Substitutions in a nanobody against a Ruminococcus phage major tail protein

Target, a TP901-1 family phage major tail protein: MGKLVKRSQRRAYYGVPAAESGTTTYTRMTKFTSLSKSKNPKTYSRQYVDEDAAIEDVVGYAESISYAFDEEVGNTVHADIANIADEEQLGEDAVREIIVVFLDQEGETSGSKRAVKRSYAVIPNGEGDKVEAYTRAGDFKCRGPQVFGEVTSTDDWKTVTFTADT

Starting nanobody (VHH): AVQLQASGGGFVQPGGSLRLSCAASGFDVEYYIMGWFRQAPGKEREFVSYINGTLGSTYYEDSVKGRFTISRDNSKNTVYLQMNSLRAEDTATYYCAADSSLDSDDDDYDYWGQGTQVTVSS

The predicted pose of the binder on its target:
Amino acid sequence: MGKLVKRSQRRAYYGVPAAESGTTTYTRMTKFTSLSKSKNPKTYSRQYVDEDAAIEDVVGYAESISYAFDEEVGNTVHADIANIADEEQLGEDAVREIIVVFLDQEGETSGSKRAVKRSYAVIPNGEGDKVEAYTRAGDFKCRGPQVFGEVTSTDDWKTVTFTADT
Amino acid sequence: AVQLQASGGGFVQPGGSLRLSCAASGFDVEYYIMGWFRQAPGKEREFVSYINGTLGSTYYEDSVKGRFTISRDNSKNTVYLQMNSLRAEDTATYYCAADSSLDSDDDDYDYWGQGTQVTVSS
């Protein structure tokens, strides 16, 4: 029984940088077989400089995002992620923004929707061939705080323009 | 492992109140969409309410709007459903659920609790 359930209407958008202009286009993340937040927060620990023990990682406030997709020709989001993996991009070159748009939540500007933007390190950790497609998998690891704001679209929500809250 | 533990159900007379709790483990409710659903015997499961853990915004099915209030306590990783002015038609097993997806074209929540029984009868 395919029961209709009410839930928040959400879409995820990925910041695809334009190589020449440095302009980012936030394009809907489509044709993912997995795109979900991870479940557990990391533990925070720290040792001060007057002690021997190593400093452990800081646990962020947001979970990482697990992703998987079968690479689709013409999908610019898939292509950017695949390029990061294939060119072994590291550090800031592998940082991208993801915007989660809440389509059921109106912004202050007419026609706008509430959204949250955040930076992530793109961490590829799986490749493989299927008969029909080349699979990609990995994680987006949080690199900074949530930026609250709103988005608009002029192309039927294929891409969005983000405006941060003041 | 993800677990959702719903509690607080019971027997109450019409016009009465109950407060349901949904304790979550294995994830932070602050980053998820958390929902309440209910199912009466012989009927399909129906949506009651959700809270957007990120924005704090809420939504209610029309039949409960104004009587039910969903809320959360991040320090206890728990979601609540305050049910006031209860009616016989509110009798059901109440379930909490969580949605981890960043794209909601899917109609289903990912994780479900076992439910708690609410019975409204004179």

Numbering is sequential along each chain rather than by an antibody scheme. All structures and binding outcomes here are a model's in silico predictions, not measurements.

The site combined basic side chains, exposed backbone and hydrophobic patches. The nanobody's CDR3 hydrogen-bonded to the strand carrying target L35 and K37, set L102 against target I65 and V100, and formed salt bridges with target R10 and R28. CDR2 covered target F102 and F148, while CDR1 reached target S8, R10 and S38. All substitutions below were in the nanobody.

1. Y31L/L102Q sent computed binding far below that of the starting design. Y31 in CDR1 had only grazed the target, whereas L102 in CDR3 had nestled among target L35, S36, K37, I65 and V100. The variant could not be placed reliably. A polar amide probably suited that largely hydrophobic patch poorly, though the two substitutions were not separated.

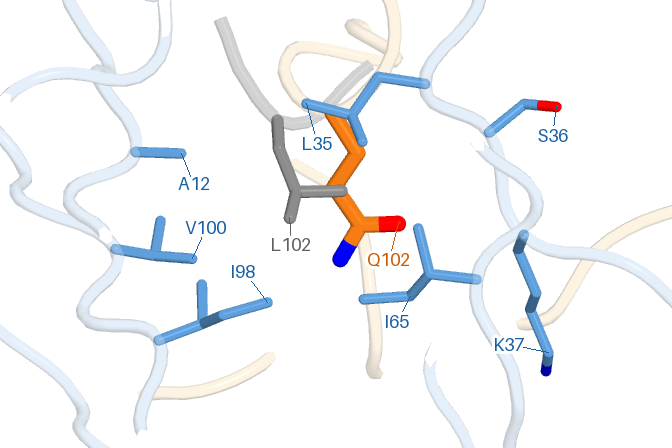
L102Q beside target L35, I65 and V100, with the old side chain gray, the new one orange and target residues blue. Throughout, dashed lines are the polar contacts of just the one model drawn; the text follows the consensus of the predictions, so the two can differ.

2. Y32H/N52V heavily underperformed the starting design in silico. Y32 in CDR1 had hydrogen-bonded to the backbone of target S38, and N52 in CDR2 had rested on target F102. No dependable binding geometry emerged. Histidine's shorter reach or valine's branched, nonpolar shape could have been responsible.

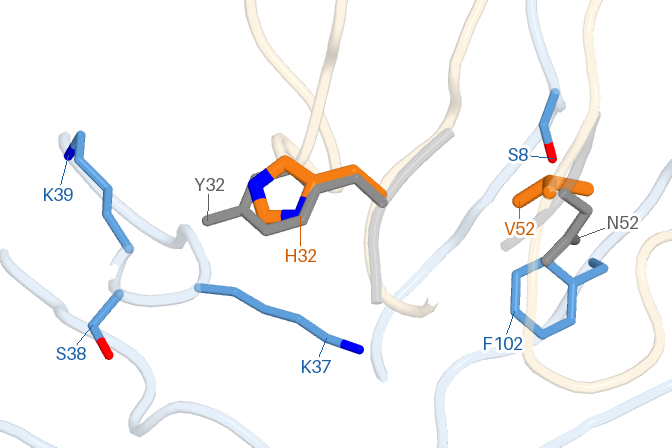
Y32H/N52V laid onto the earlier pose, near target K37, S38 and F102.

3. D108E left computed binding about where it was. Neither acid at this CDR3 position kept a lasting contact with the target, so the extra methylene apparently had little to act on.

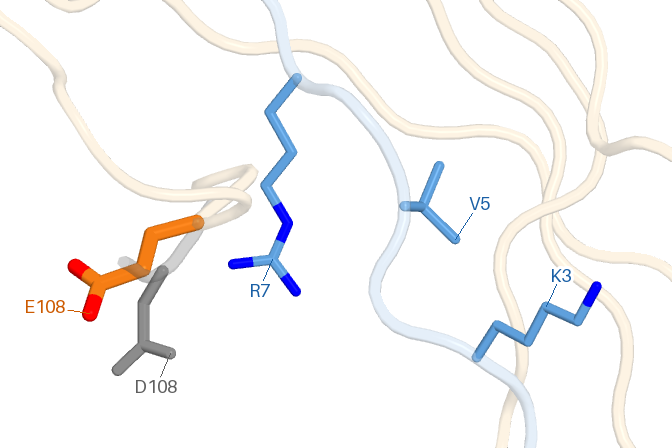
D108E with target K3, V5 and R7.

4. S104N roughly matched the starting design in silico and was not kept. In CDR3, serine had lain against target Q9 and R10 and hydrogen-bonded to the latter's backbone. Asparagine only brushed target R7 and R10, but a new hydrogen bond from nanobody D103 to the backbone of target A12 may have compensated.

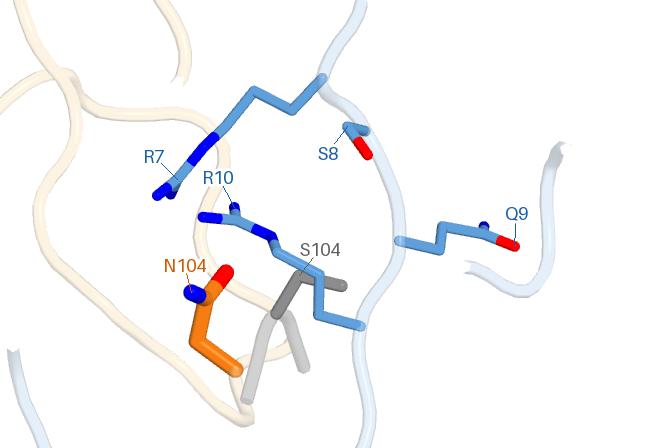
S104N with target R7, Q9 and R10.

5. D28Y/L102I raised computed binding and became the best design so far. In CDR1, D28 had made no stable contact, while tyrosine reached target G60 and Y61. I102 kept leucine's hydrophobic partners and added target A12, but lost the contact with target S36 and the backbone hydrogen bond to target L35. Nanobody D103 also bonded to the backbone of target A12. Added aromatic surface, a better fit at 102, or both could explain the gain.

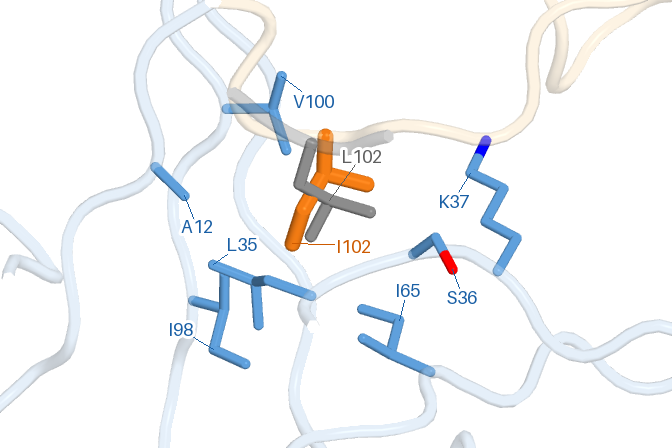
L102I with target A12, L35, I65 and V100.

6. With Y109G, computed binding went down relative to the trial 5 design. This CDR3 tyrosine had no persistent target contact in that design, and glycine merely skimmed target K39. However, the nanobody shifted, gaining contacts with target L4 and V5 while losing one with target S8 and the salt bridge from its own D105 to target R11. The tyrosine may have supported the loop's shape.

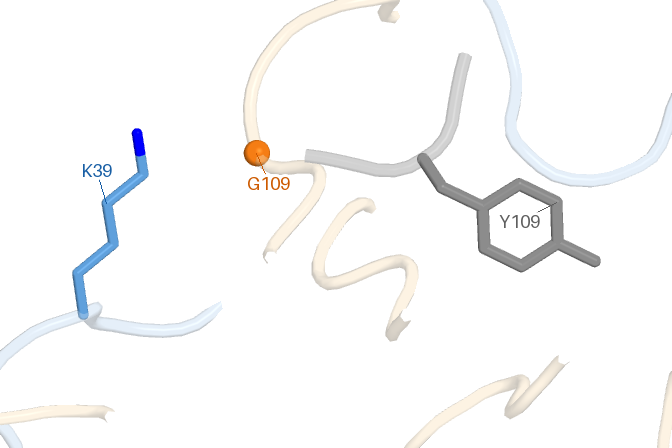
Y109G near target K39, with the old binder laid onto the new pose.

7. D106G made no real difference in silico and was not retained. The CDR3 aspartate had not engaged the target consistently, and glycine only grazed target R7. Gains elsewhere, including a salt bridge from nanobody D99 to target R7, may have offset lost contacts with target R11, A12 and R114.

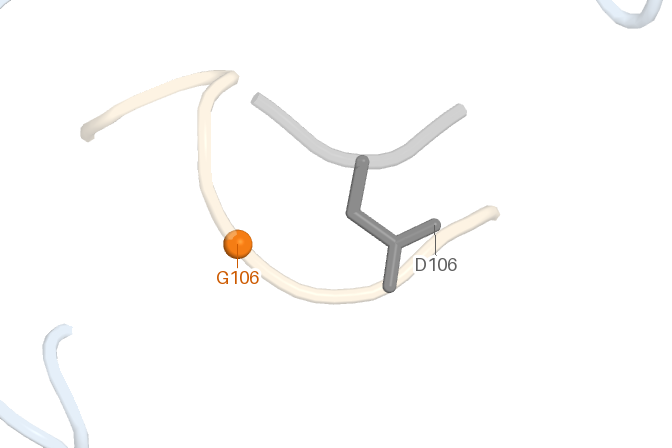
D106G, with the old binder laid onto the new pose and no target residue close enough to draw.

8. L55A/Y59G drove computed binding sharply down. In CDR2, L55 had leaned on target F102, Q105 and R114, whereas Y59 had made only glancing contact with target K6. The variant had no trustworthy placement. Removing leucine's hydrophobic bulk was a plausible cause, but glycine at 59 might also have loosened the nanobody's backbone.

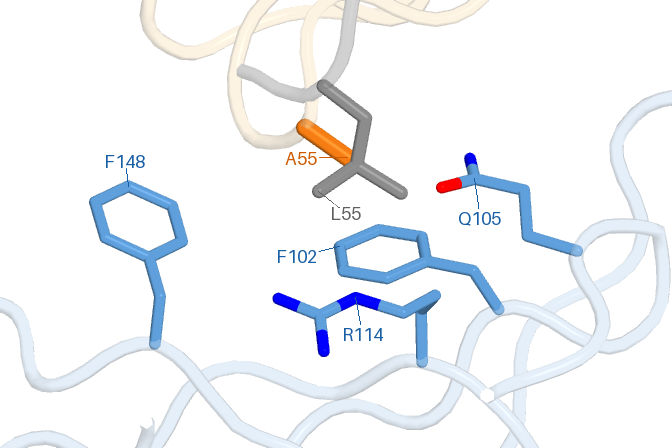
L55A with target F102, Q105, R114 and F148.

9. Y32M/T54P outperformed the trial 5 design in silico, and both substitutions were carried forward. Methionine in CDR1 preserved tyrosine's contact with target K37. In CDR2, threonine had touched target F148, whereas proline sat against target F102. Nanobody I102 also regained the backbone hydrogen bond with target L35. Proline may have stiffened the turn while offering a nonpolar ring to phenylalanine, although neither substitution was tested alone.

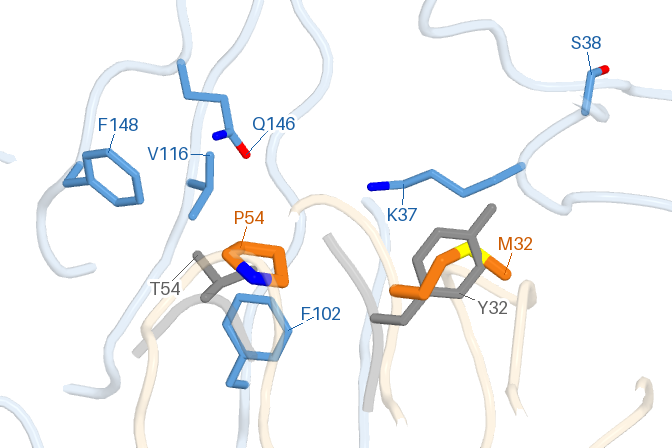
Y32M/T54P with target K37, F102 and F148.

10. F27T/S104E lowered computed binding compared with the trial 9 design. Neither residue at CDR1 position 27 held on to the target, and E104 kept serine's backbone hydrogen bond with target R10. The nanobody nevertheless moved, gaining a salt bridge to target R7 but losing one to target R11, along with a contact at target K39. Either weaker internal support for CDR1 or another charge in the already acidic CDR3 might have been to blame.

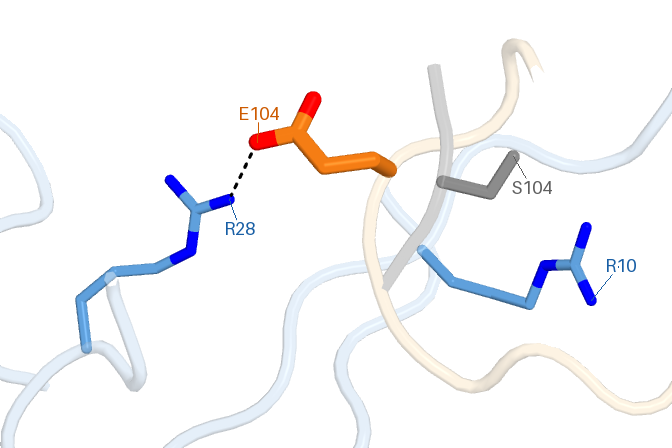
S104E with target R10 and R28.

11. D99Q/S100Q underperformed in silico by a wide margin. In CDR3, Q99 replaced the salt bridge to target R10 with hydrogen bonds to target S8 and R10. Q100 kept the backbone pairing with target K37, added another hydrogen bond there and reached target S36. These additions may have been poor compensation for the lost charge pair, though bulk at 100 could also have hurt.

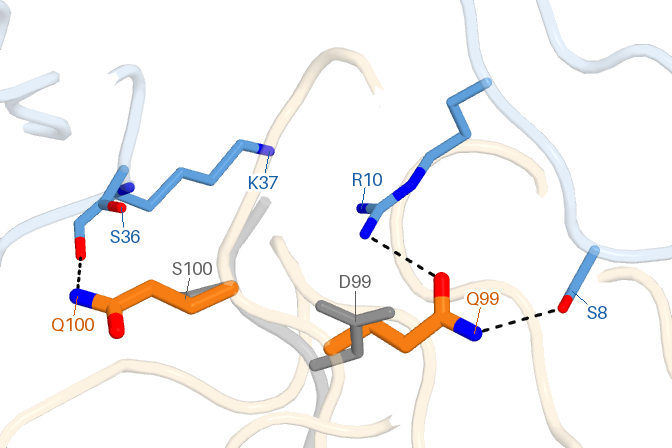
D99Q/S100Q with target S8, R10, S36 and K37.

12. After S101R, computed binding went up, making this the best design so far. The CDR3 arginine kept serine's backbone-mediated hydrogen bond to target R10 but brought a positive charge near it, which is normally unfavorable. Nanobody Y50 gained a hydrogen bond to target Q105, while nanobody D105 lost its salt bridge to target R11. These contacts did not clearly explain the improvement.

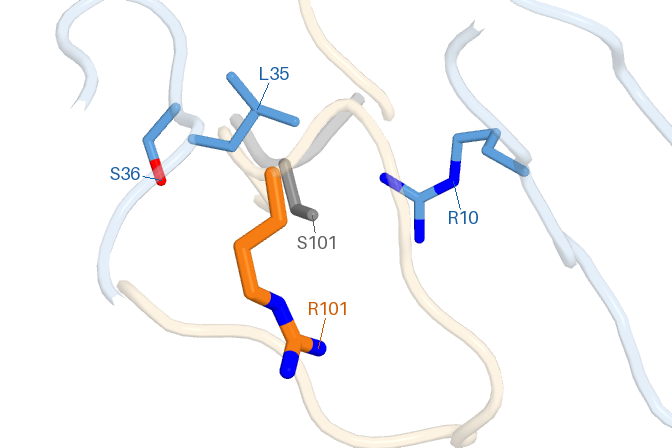
S101R with target R10, L35 and S36.

13. Y50W came out level with the trial 12 design in silico and was not adopted. Both CDR2 aromatics lay against target R7 and S8. Tryptophan gave up hydrogen bonds to target D104, Q105 and the R7 backbone for one to the backbone of target K6, suggesting that the ring mattered more than those particular bonds.

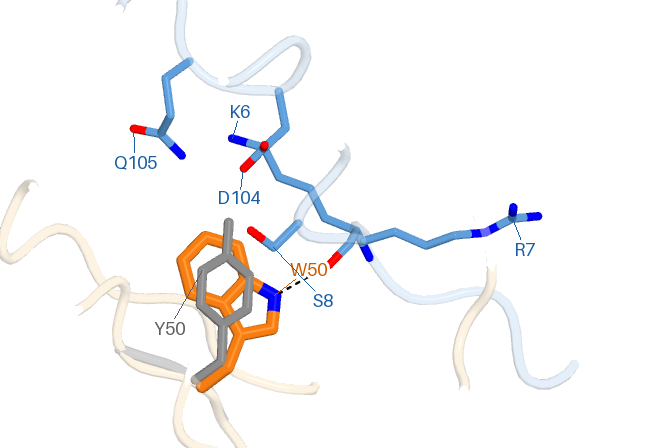
Y50W with target K6, R7, S8, D104 and Q105.

14. F27V/D105L brought a steep fall in computed binding. F27 in CDR1 had lacked a stable target contact, and D105 in CDR3 had only brushed target K6 and Q9, yet the variant found no convincing pose. The contacts offered little explanation, but either substitution might have disturbed its loop.

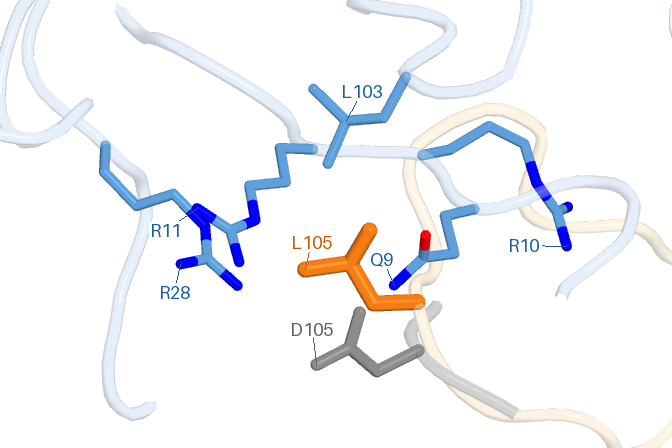
D105L laid onto the earlier pose, near target Q9, R10, R11 and R28.

15. G26L/Y28D left computed binding essentially unchanged and was not kept. In CDR1, Y28 had by now settled against target P41 and A62, while aspartate only skimmed target N40, K42 and A62. L26 formed a backbone hydrogen bond with target N40, where glycine had merely grazed target K39. Either this compensated, or the tyrosine had contributed little.

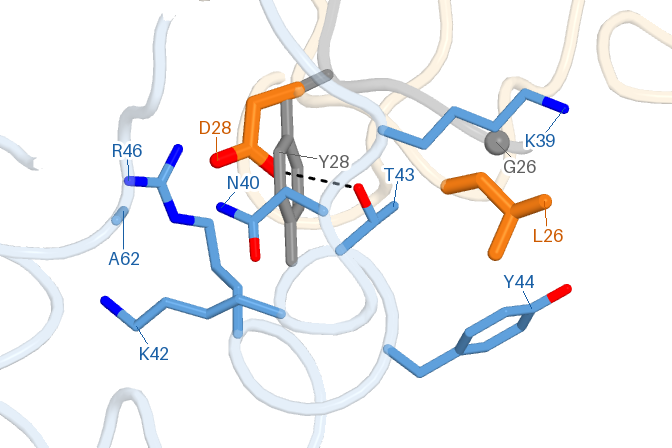
G26L/Y28D with target K39, N40, K42 and A62.

16. Y28M performed on a par with the best design so far in silico and did not replace it. Methionine lay against target K42 instead of P41 and A62, and nanobody Y50 lost its hydrogen bond to the backbone of target R7. Position 28 apparently did not need an aromatic ring.

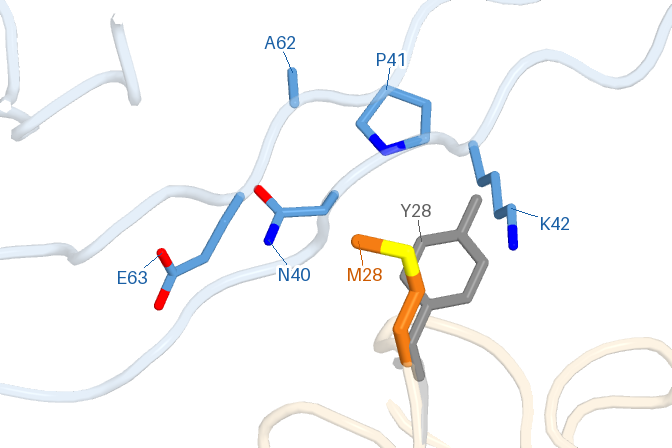
Y28M with target P41, K42 and A62.

The overall best design came from trial 12. It carried D28Y/Y32M/T54P/S101R/L102I, had a confidently predicted interface and far outperformed the starting design in silico.

Final nanobody: AVQLQASGGGFVQPGGSLRLSCAASGFYVEYMIMGWFRQAPGKEREFVSYINGPLGSTYYEDSVKGRFTISRDNSKNTVYLQMNSLRAEDTATYYCAADSRIDSDDDDYDYWGQGTQVTVSS

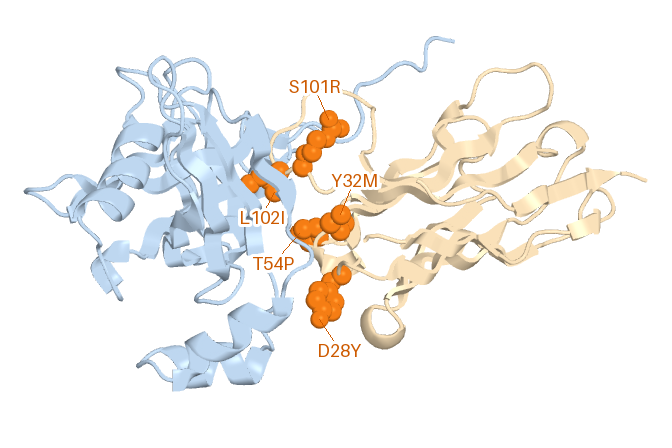
The final complex, with the target pale blue, the nanobody pale orange and side chains that differ from the start as orange spheres.

Against this target, the predictions favored a CDR3 whose backbone paired with target R10, L35 and K37. They also favored a branched hydrophobic side chain at nanobody position 102, facing target L35, I65 and V100, and acids at 99 and 103 opposite target R10 and R28. Arginine at 101 was the only substitution to raise computed binding on its own.

In the other nanobody loops, the favored arrangement had an aromatic at 50 against target R7 and S8, nonpolar P54 and L55 over target F102, and M32 against target K37. Nanobody positions 28, 106 and 108 tolerated the changes tried.

The predictions argued against glycine at nanobody position 109. Less firmly, because the substitutions came in pairs, they disfavored a polar residue at 102, a neutral one at 99, trimming 55 and 59, and Y32H/N52V. Both variants that replaced nanobody F27 also underperformed in silico, so large residues with no target contact should not be assumed dispensable.